Student: This site mixes aromatic and other nonpolar side chains with charged ones, many of them acidic. How can a binder cover the greasy parts without stripping water from charges it cannot pair? The target is an SRPBCC domain-containing protein from Methanobacteriaceae, and the binder has 74 residues.

Target: MLVSDNDGKALVITRIFDAPRELVWETWTEPEIFKKWWGPKDFTTPVSRMDFRVGGEIFSCMRAPDGQDFCSKGVYIKIIDMELLVMTDSFADKDGSQVSPTYYGFSADFPNEMQLEVIFEGEDGKTRLTLKHSSINKLTKEELMDMRQGWDESLDKLAEYLDSELE

Starting binder: ELSIAEIIEEARAGRGLYIGLYIRARRAAEEIRARNPGLDDEEFERLYRYLLRRLKREYARGRRERERERERER

Folding the sequences together gives this model.
């Protein structure tokens, strides 16, 4: 993981998955597969919907171990098949309406909207995935560390899913 | 790794993400079980729920205090 610019402008994480690019791409673009790995350790993802086109909406709810749901919605900004996803990311209620971060107990200073960029590069039967979370200039160091930990745990679950599918 | 006292203090300060409370509570409970392998699943769940509830309460309190300070500083 790289928080390369130290001024908190972007969170960048790079992972190598021992899986072909097409399979890794499917885990981000097929809602029934996305639900199997999304969220920190011990979270589940009971809801995921994807209108997979530029301008289409992605909506997901992850569920914490105590039963608390955290729903989010975004809009696909750019899609390059097998190479790139760019989308927005905001909190939403269960009906899909955007809500402020305070709806879920987050700080009022947490950004109302962030941007997520995911780059997929295939090489020798493996996939390099580079994830960039931007529009996070207002996040504190502690908030960035928590976000990074959540992503690391989610990506670990993705690796476990991919391993199980190929064994 | 942070002790229980340390994660409570971080929550009381209103630091980090709200979702981070779940991660920290789980890691603390896992650390306790690792040092106490006889701690069964029911005991683990009670410990986790206790820590999480405590952290949520402290975080909400810390957030309210920071909001009041901001209003006074205007």
């Amino acid at each position: 993981m790289l928080v390369s610019d130290n001024d908190g402008k972007a969170l960048v994480i790079t992972r190598i998955f021992d899986a072909p690019r097409e399979l890794v791409w499917e885990t981000w673009t097929e809602p029934e597969i996305f639900k199997k790995w999304w969220g920190p350790k011990d979270f589940t993802t009971p809801v995921s919907r994807m209108d997979f086109r530029v301008g289409g909406e992605i909506f997901s709810c992850m569920r914490a171990p105590d039963g608390q749901d955290f729903c989010s919605k975004g809009v696909y900004i750019k899609i390059i098949d097998m190479e790139l996803l760019v989308m927005t990311d905001s909190f939403a209620d269960k009906d899909g309406s955007q809500v402020s971060p305070t709806y879920y107990g987050f700080s009022a200073d947490f950004p109302n909207e962030m941007q997520l960029e995911v780059i997929f590069e295939g090489e020798d039967g493996k996939t390099r995935l580079t994830l960039k979370h931007s529009s996070i200039n207002k996040l504190t160091k502690e908030e960035l560390m928590d976000m990074r930990q959540g992503w690391d745990e989610s990506l670990d679950k993705l690796a476990e899913y991919l391993d199980s599918e190929l064994e | 790794e942070l002790s229980i006292a340390e994660i409570i203090e971080e929550a009381r300060a209103g630091r980090g993400l709200y979702i981070g409370l779940y991660i920290r509570a789980r890691r603390a409970a896992e650390e306790i079980r690792a040092r106490n392998p006889g701690l069964d699943d029911e005991e683990f769940e009670r410990l986790y729920r206790y820590l999480l509830r405590r952290l949520k309460r402290e975080y909400a309190r810390g957030r309210r205090e920071r909001e009041r300070e901001r209003e006074r500083e205007r």

Tutor: It reaches the site with a loop and its second and third helices. Every structure and every effect on binding here is computed, and none is measured.

Student: Predict the outcome of a binder mutant with phenylalanine in place of Leu17, lysine in place of Ile19 and tryptophan in place of Tyr22.

Tutor: Complex formation is predicted to be strongly disfavoured, with no reliable pose. Originally, loop residue Leu17 lies against target Phe106, Phe110 and Met147, while Ile19 and Tyr22, on the second helix, both meet target Phe43 and Phe70. Added bulk or a buried charge could hurt, but the three mutations cannot be separated.

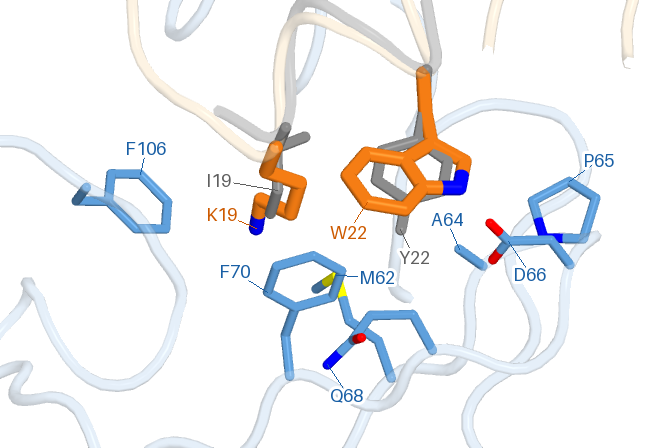
Tryptophan in place of Tyr22 and lysine in place of Ile19 near target Pro65, Asp66, Phe70 and Phe106, with old side chains gray, new ones orange and target residues blue. In every panel, a dashed line is a polar contact in that particular model; the text follows the consensus of the predictions, so the two can differ.

Student: Is binding impaired by proline in place of Leu17, with phenylalanine in place of both Ile19 and Ile23?

Tutor: No, it's predicted to be about preserved. Pro17 loses target Phe110 and Met147, but Phe19 adds target Pro40 and Met62, and Phe23 spreads further along a target helix. Gains and losses may cancel. We keep the starting design.

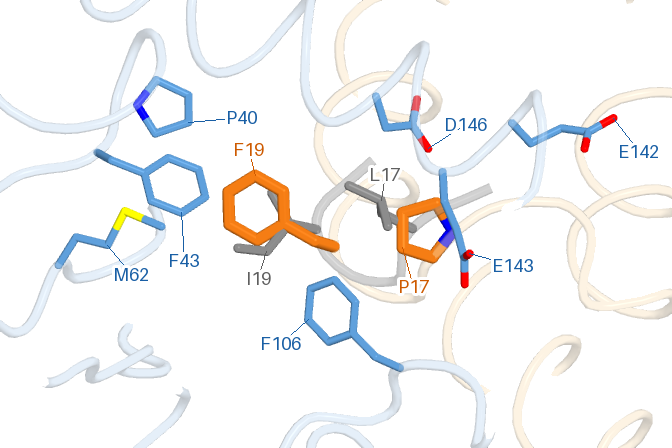
Proline in place of Leu17 and phenylalanine in place of Ile19, with target Pro40, Phe43, Met62 and Phe106.

Student: Might a mutant with asparagine in place of Leu17 and glutamate in place of Tyr18 bind more poorly?

Tutor: Yes, poorer binding is expected. Asn17 retains only target Phe106 and loses the backbone hydrogen bond to target Asp146. Glu18 hydrogen-bonds to target Gln68 but no longer reaches Phe106. Both polar side chains probably cover this aromatic surface less well.

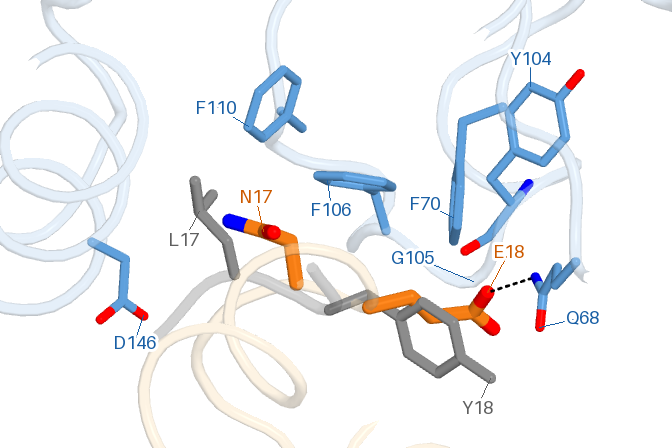
Glutamate in place of Tyr18 and asparagine in place of Leu17, with target Gln68, Phe70, Phe106 and Asp146.

Student: Would a mutant with only arginine in place of Leu17 outcompete the best design so far?

Tutor: No, it is predicted to lose. Arginine keeps all of leucine's partners, so contacts alone don't explain this. It forms no salt bridge with target Glu143 or Asp146, and may pay for bringing an unpaired charge against nonpolar residues.

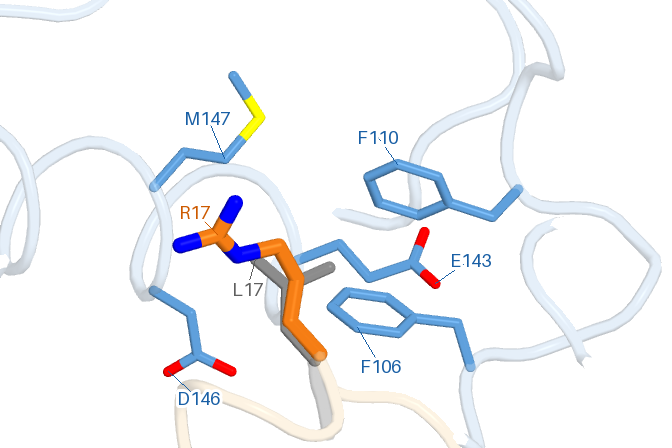
Arginine in place of Leu17, with target Phe106, Phe110, Glu143, Asp146 and Met147.

Student: Does affinity gain from serine in place of Tyr22 and lysine in place of Arg63?

Tutor: No, predicted affinity falls sharply. Tyr22 spans target Phe43, Ala64, Pro65, Asp66 and Phe70, hydrogen-bonding to Asp66; serine reaches only Phe43. Position 63 merely grazes the target either way, so the missing ring is the likelier cause.

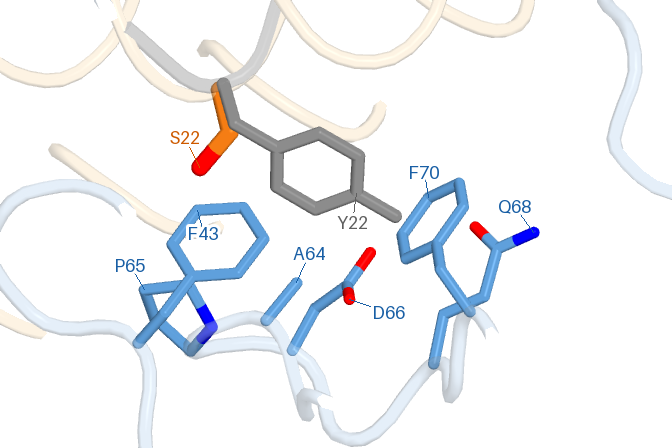
Serine in place of Tyr22, with target Phe43, Ala64, Pro65, Asp66 and Phe70.

Student: Predict the outcome of lysine in place of Leu17.

Tutor: Complex formation is predicted to be heavily disfavoured, and no trustworthy pose emerges. As with arginine, the nearby acids do not rescue a positive side chain. Leucine's setting against target Phe106, Phe110 and Met147 seems ill suited to charge.

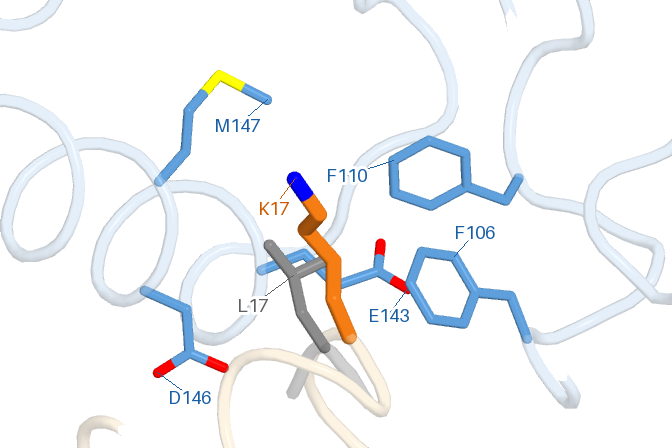
Lysine in place of Leu17, with target Phe106, Phe110, Asp146 and Met147.

Student: Is binding impaired by tyrosine in place of Leu17, glutamate in place of Arg26 and arginine in place of Tyr59?

Tutor: Yes, severely, in the prediction. Tyr17 loses target Glu143, Met147 and the backbone bond to Asp146. On the second helix, Arg26 pairs with target Asp42 and Glu153; glutamate pairs with target Lys41 instead, but faces both acids with a like charge. Arg59 adds a hydrogen bond to the backbone of target Gly105. Lost packing and repulsion could both contribute.

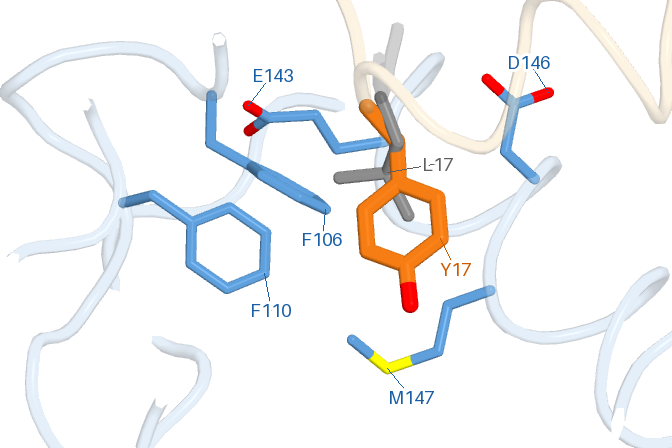
Tyrosine in place of Leu17, with target Phe106, Phe110, Glu143, Asp146 and Met147.

Student: Might we expect poorer binding with asparagine in place of both Gly16 and Tyr22, and histidine in place of Arg63?

Tutor: Yes, much poorer binding is expected. Asn16 gains a hydrogen bond to target Asp146, and His63 has no lasting contact. Asn22, like serine, keeps only target Phe43, which again suggests that this position needs the ring's reach.

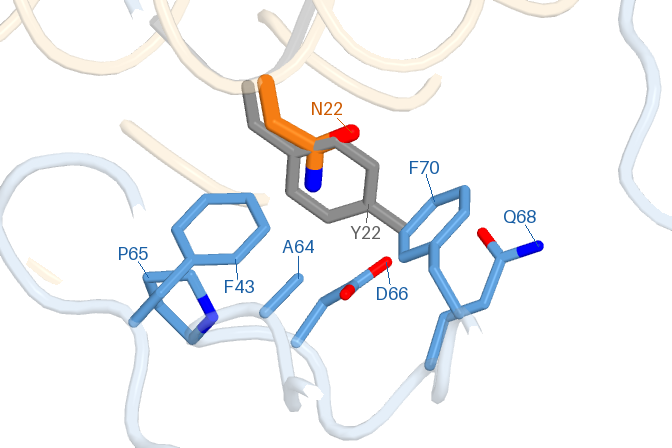
Asparagine in place of Tyr22, with target Phe43, Pro65, Asp66 and Phe70.

Student: Would methionine in place of Leu17 outcompete the best design so far?

Tutor: Plausibly not; the predictions look evenly matched. Methionine keeps the same partners and the backbone bond to target Asp146. So does arginine, which suggests that nonpolar character makes the difference. Leucine stays.

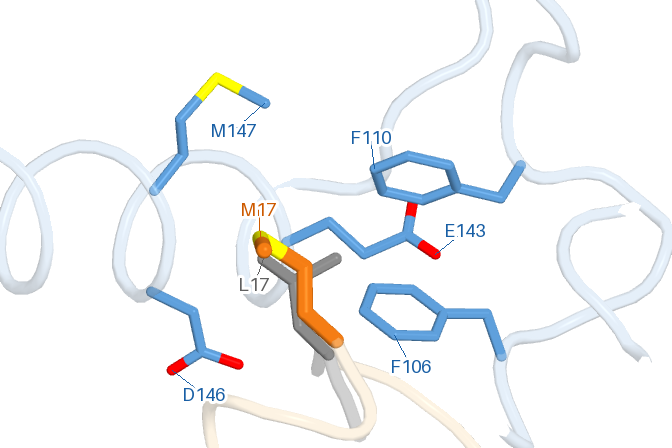
Methionine in place of Leu17, with target Phe106, Phe110, Asp146 and Met147.

Student: Is there an affinity gain with aspartate in place of Glu10, tyrosine in place of Arg27 and threonine in place of Tyr59?

Tutor: Yes, predicted affinity improves. Arg27 only brushes target Gln149, whereas tyrosine rests against it and hydrogen-bonds to it. Neither Asp10 nor Thr59 holds a contact. Binder Arg26 gains a bond to the backbone of target Lys41 but loses its salt bridge to Asp42. Tyr27 is a plausible contributor, though it is not tested alone. All three mutations carry forward.

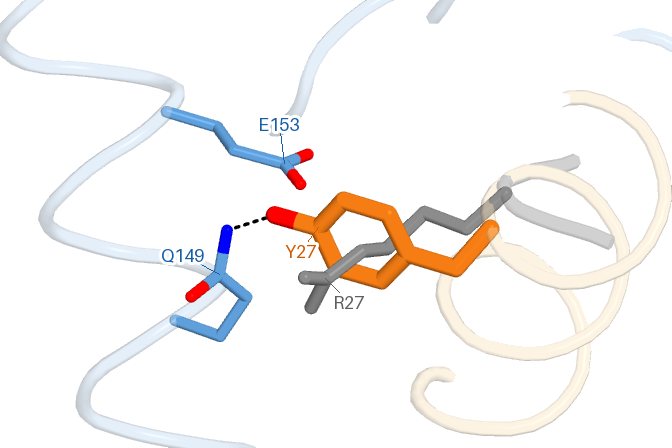
Tyrosine in place of Arg27, with target Gln149 and Glu153.

Student: Predict the outcome of phenylalanine in place of Glu45 and leucine in place of Arg49.

Tutor: Complex formation is predicted to be favoured. The old charged residues, on the third helix, make no steady contact. Now Phe45 lies on target Pro65 and Leu49 against target Asp66, and binder Arg26 regains its bridge to target Asp42. Proline offers a good surface for an aromatic ring, and the pair probably covers this loop more fully. Both join the best design so far.

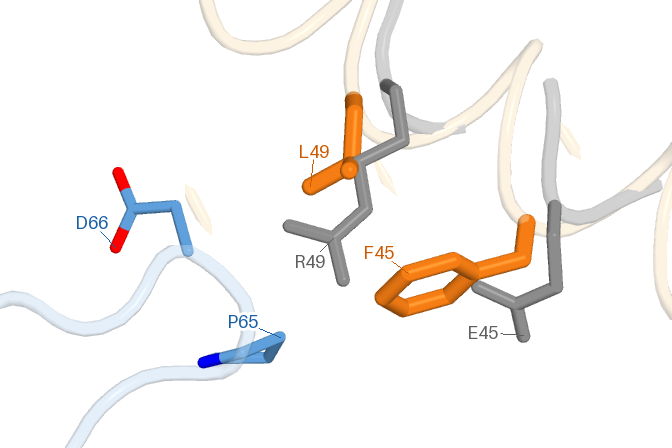
Leucine in place of Arg49 and phenylalanine in place of Glu45, with target Pro65 and Asp66.

Student: Is binding impaired by arginine in place of Gly16 and glutamine in place of Tyr48?

Tutor: Yes, it's predicted to be impaired. Arg16 forms a salt bridge with target Asp146, but binder Arg24 loses its own bridge to that acid. Gln48 trades contact with target Pro65 for a hydrogen bond to target Asp42, and binder Tyr22 and Lys56 lose their bonds to target Gln68. The new polar contacts seem not to repay those displaced.

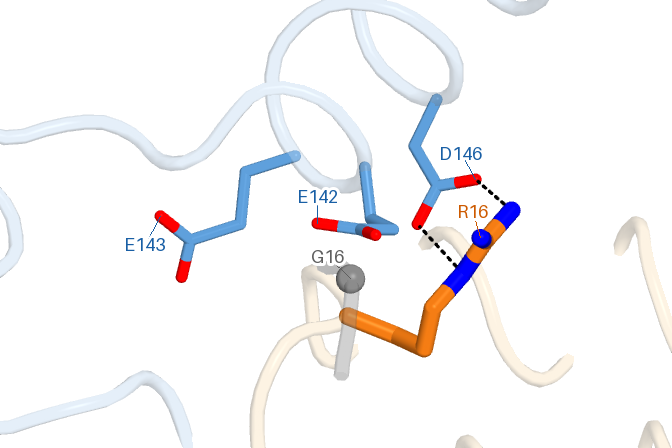
Arginine in place of Gly16, with target Glu142, Glu143 and Asp146.

Student: Might phenylalanine in place of Ile23, this time alone, be expected to bind more poorly?

Tutor: No; it should bind better, by the prediction. In the best design so far, isoleucine reaches only target Gln149. Phenylalanine also covers target Pro40, Asp146, Gly150 and Glu153. Glycine has no side chain, so it probably leaves room for a flat ring against the helix. Here one mutation earns the credit, and we keep it.

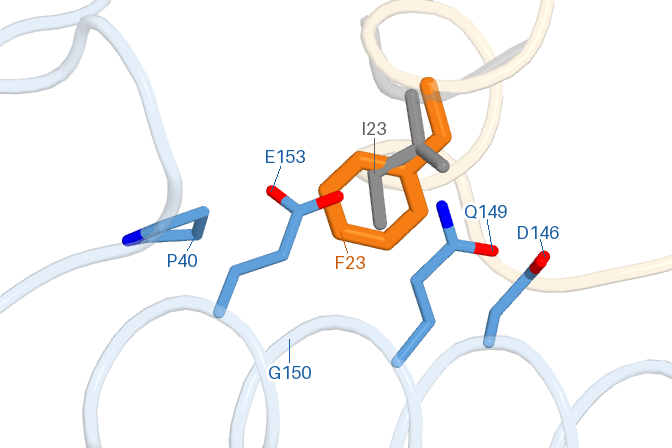
Phenylalanine in place of Ile23, with target Pro40, Asp146, Gln149, Gly150 and Glu153.

Student: Would a mutant with histidine in place of Tyr48 and tyrosine in place of Lys56 outcompete the best design so far?

Tutor: No, it is predicted to lose badly, with no dependable pose. Tyr48 rests on target Pro65, while Lys56 pairs with target Asp66 and hydrogen-bonds to Gln68. Tyrosine cannot supply that charge, though the smaller ring at 48 may matter too.

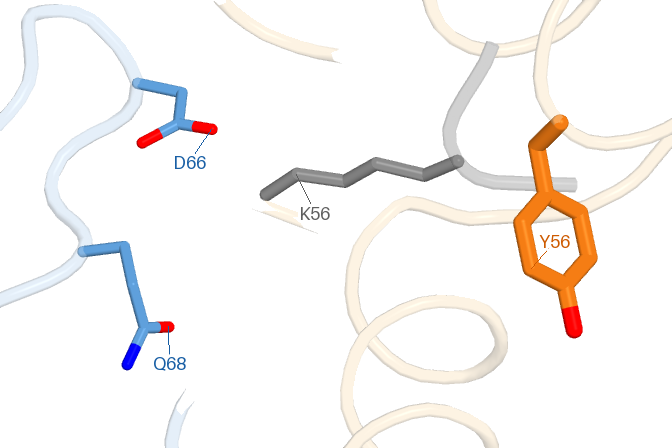
Tyrosine in place of Lys56, with target Asp66 and Gln68.

Student: Does affinity gain from leucine in place of Gly16, asparagine in place of Leu17 and valine in place of Leu52?

Tutor: No, predicted affinity drops. Leu16 only skims target Gly105. Asn17 hydrogen-bonds to target Asp146 but gives up Phe110, Glu143 and Met147, and the shorter Val52 hardly reaches target Asp66. Thinner packing is a reasonable explanation, with no single mutation isolated.

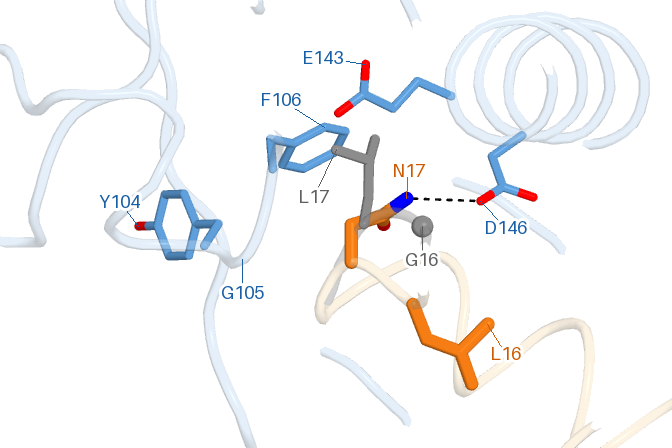
Asparagine in place of Leu17 and leucine in place of Gly16 near target Gly105, Phe106 and Asp146, with the old binder laid onto the new pose.

Student: Predict the outcome of tyrosine in place of Phe23 and aspartate in place of Arg26.

Tutor: Complex formation is predicted to be strongly disfavoured, and the pose is uncertain. Aspartate would put a negative charge where arginine bridges target Asp42 and Glu153. Tyrosine's hydroxyl might also crowd the space around target Pro40 and Gly150.

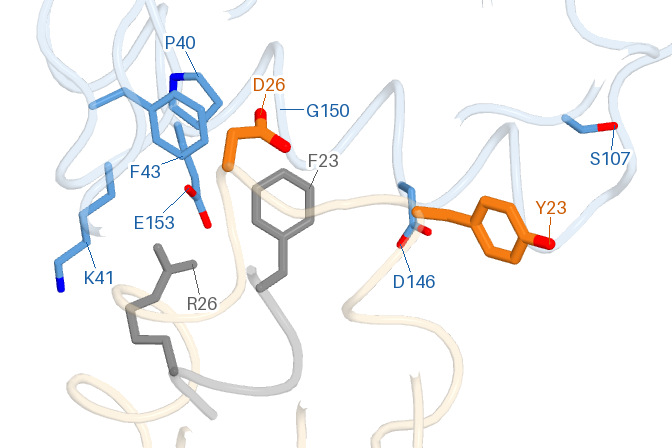
Tyrosine in place of Phe23 and aspartate in place of Arg26 near target Pro40, Lys41, Gly150 and Glu153, with the mutant laid onto the earlier design's pose.

Student: Is binding impaired by valine in place of Arg26, leucine in place of Phe45 and phenylalanine in place of Tyr48?

Tutor: Yes, greatly, according to a prediction that finds no convincing pose. Valine can make neither of Arg26's salt bridges, and both rings lying on target Pro65 change too. Every mutant replacing Arg26 fares far worse, although each carries other mutations.

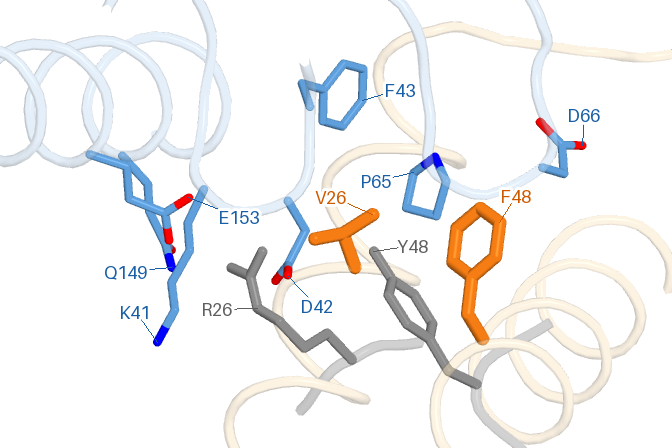
Valine in place of Arg26 and phenylalanine in place of Tyr48, with target Lys41, Asp42, Pro65 and Glu153.

Student: Which design is best overall?

Tutor: The one carrying Asp10, Phe23, Tyr27, Phe45, Leu49 and Thr59. It is predicted to bind far better than the start, with a confidently modelled interface, although Tyr27's contact with target Gln149 does not persist in it.

Final binder: ELSIAEIIEDARAGRGLYIGLYFRARYAAEEIRARNPGLDDEEFFRLYLYLLRRLKRETARGRRERERERERER

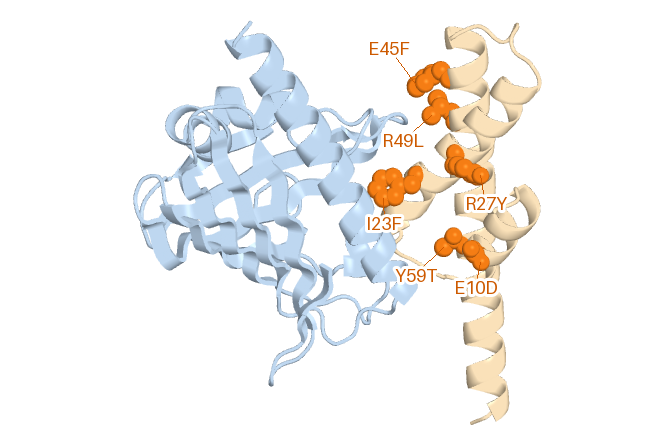
The whole final complex, with the target pale blue, the binder pale orange and side chains that differ from the start as orange spheres.

Student: So what does this target want from a binder?

Tutor: The predictions favour broad nonpolar contact bordered by paired charges. Binder position 17 suits leucine or methionine against target Phe106, Phe110 and Met147, with Tyr18 and Ile19 covering neighbouring aromatics. Tyr22 reaches from target Phe43 to Asp66, and phenylalanine beats isoleucine at 23, over target Gly150. Binder Phe45, Tyr48, Leu49 and Leu52 cover the target's Pro65 and Asp66.

They also favour keeping binder Arg24 by target Asp146, Arg26 by target Asp42 and Glu153, and Lys56 by target Asp66, though none is tested alone. They argue against positive charge at 17, small polar residues at 22, acids at 26, and giving up packing for an extra hydrogen bond.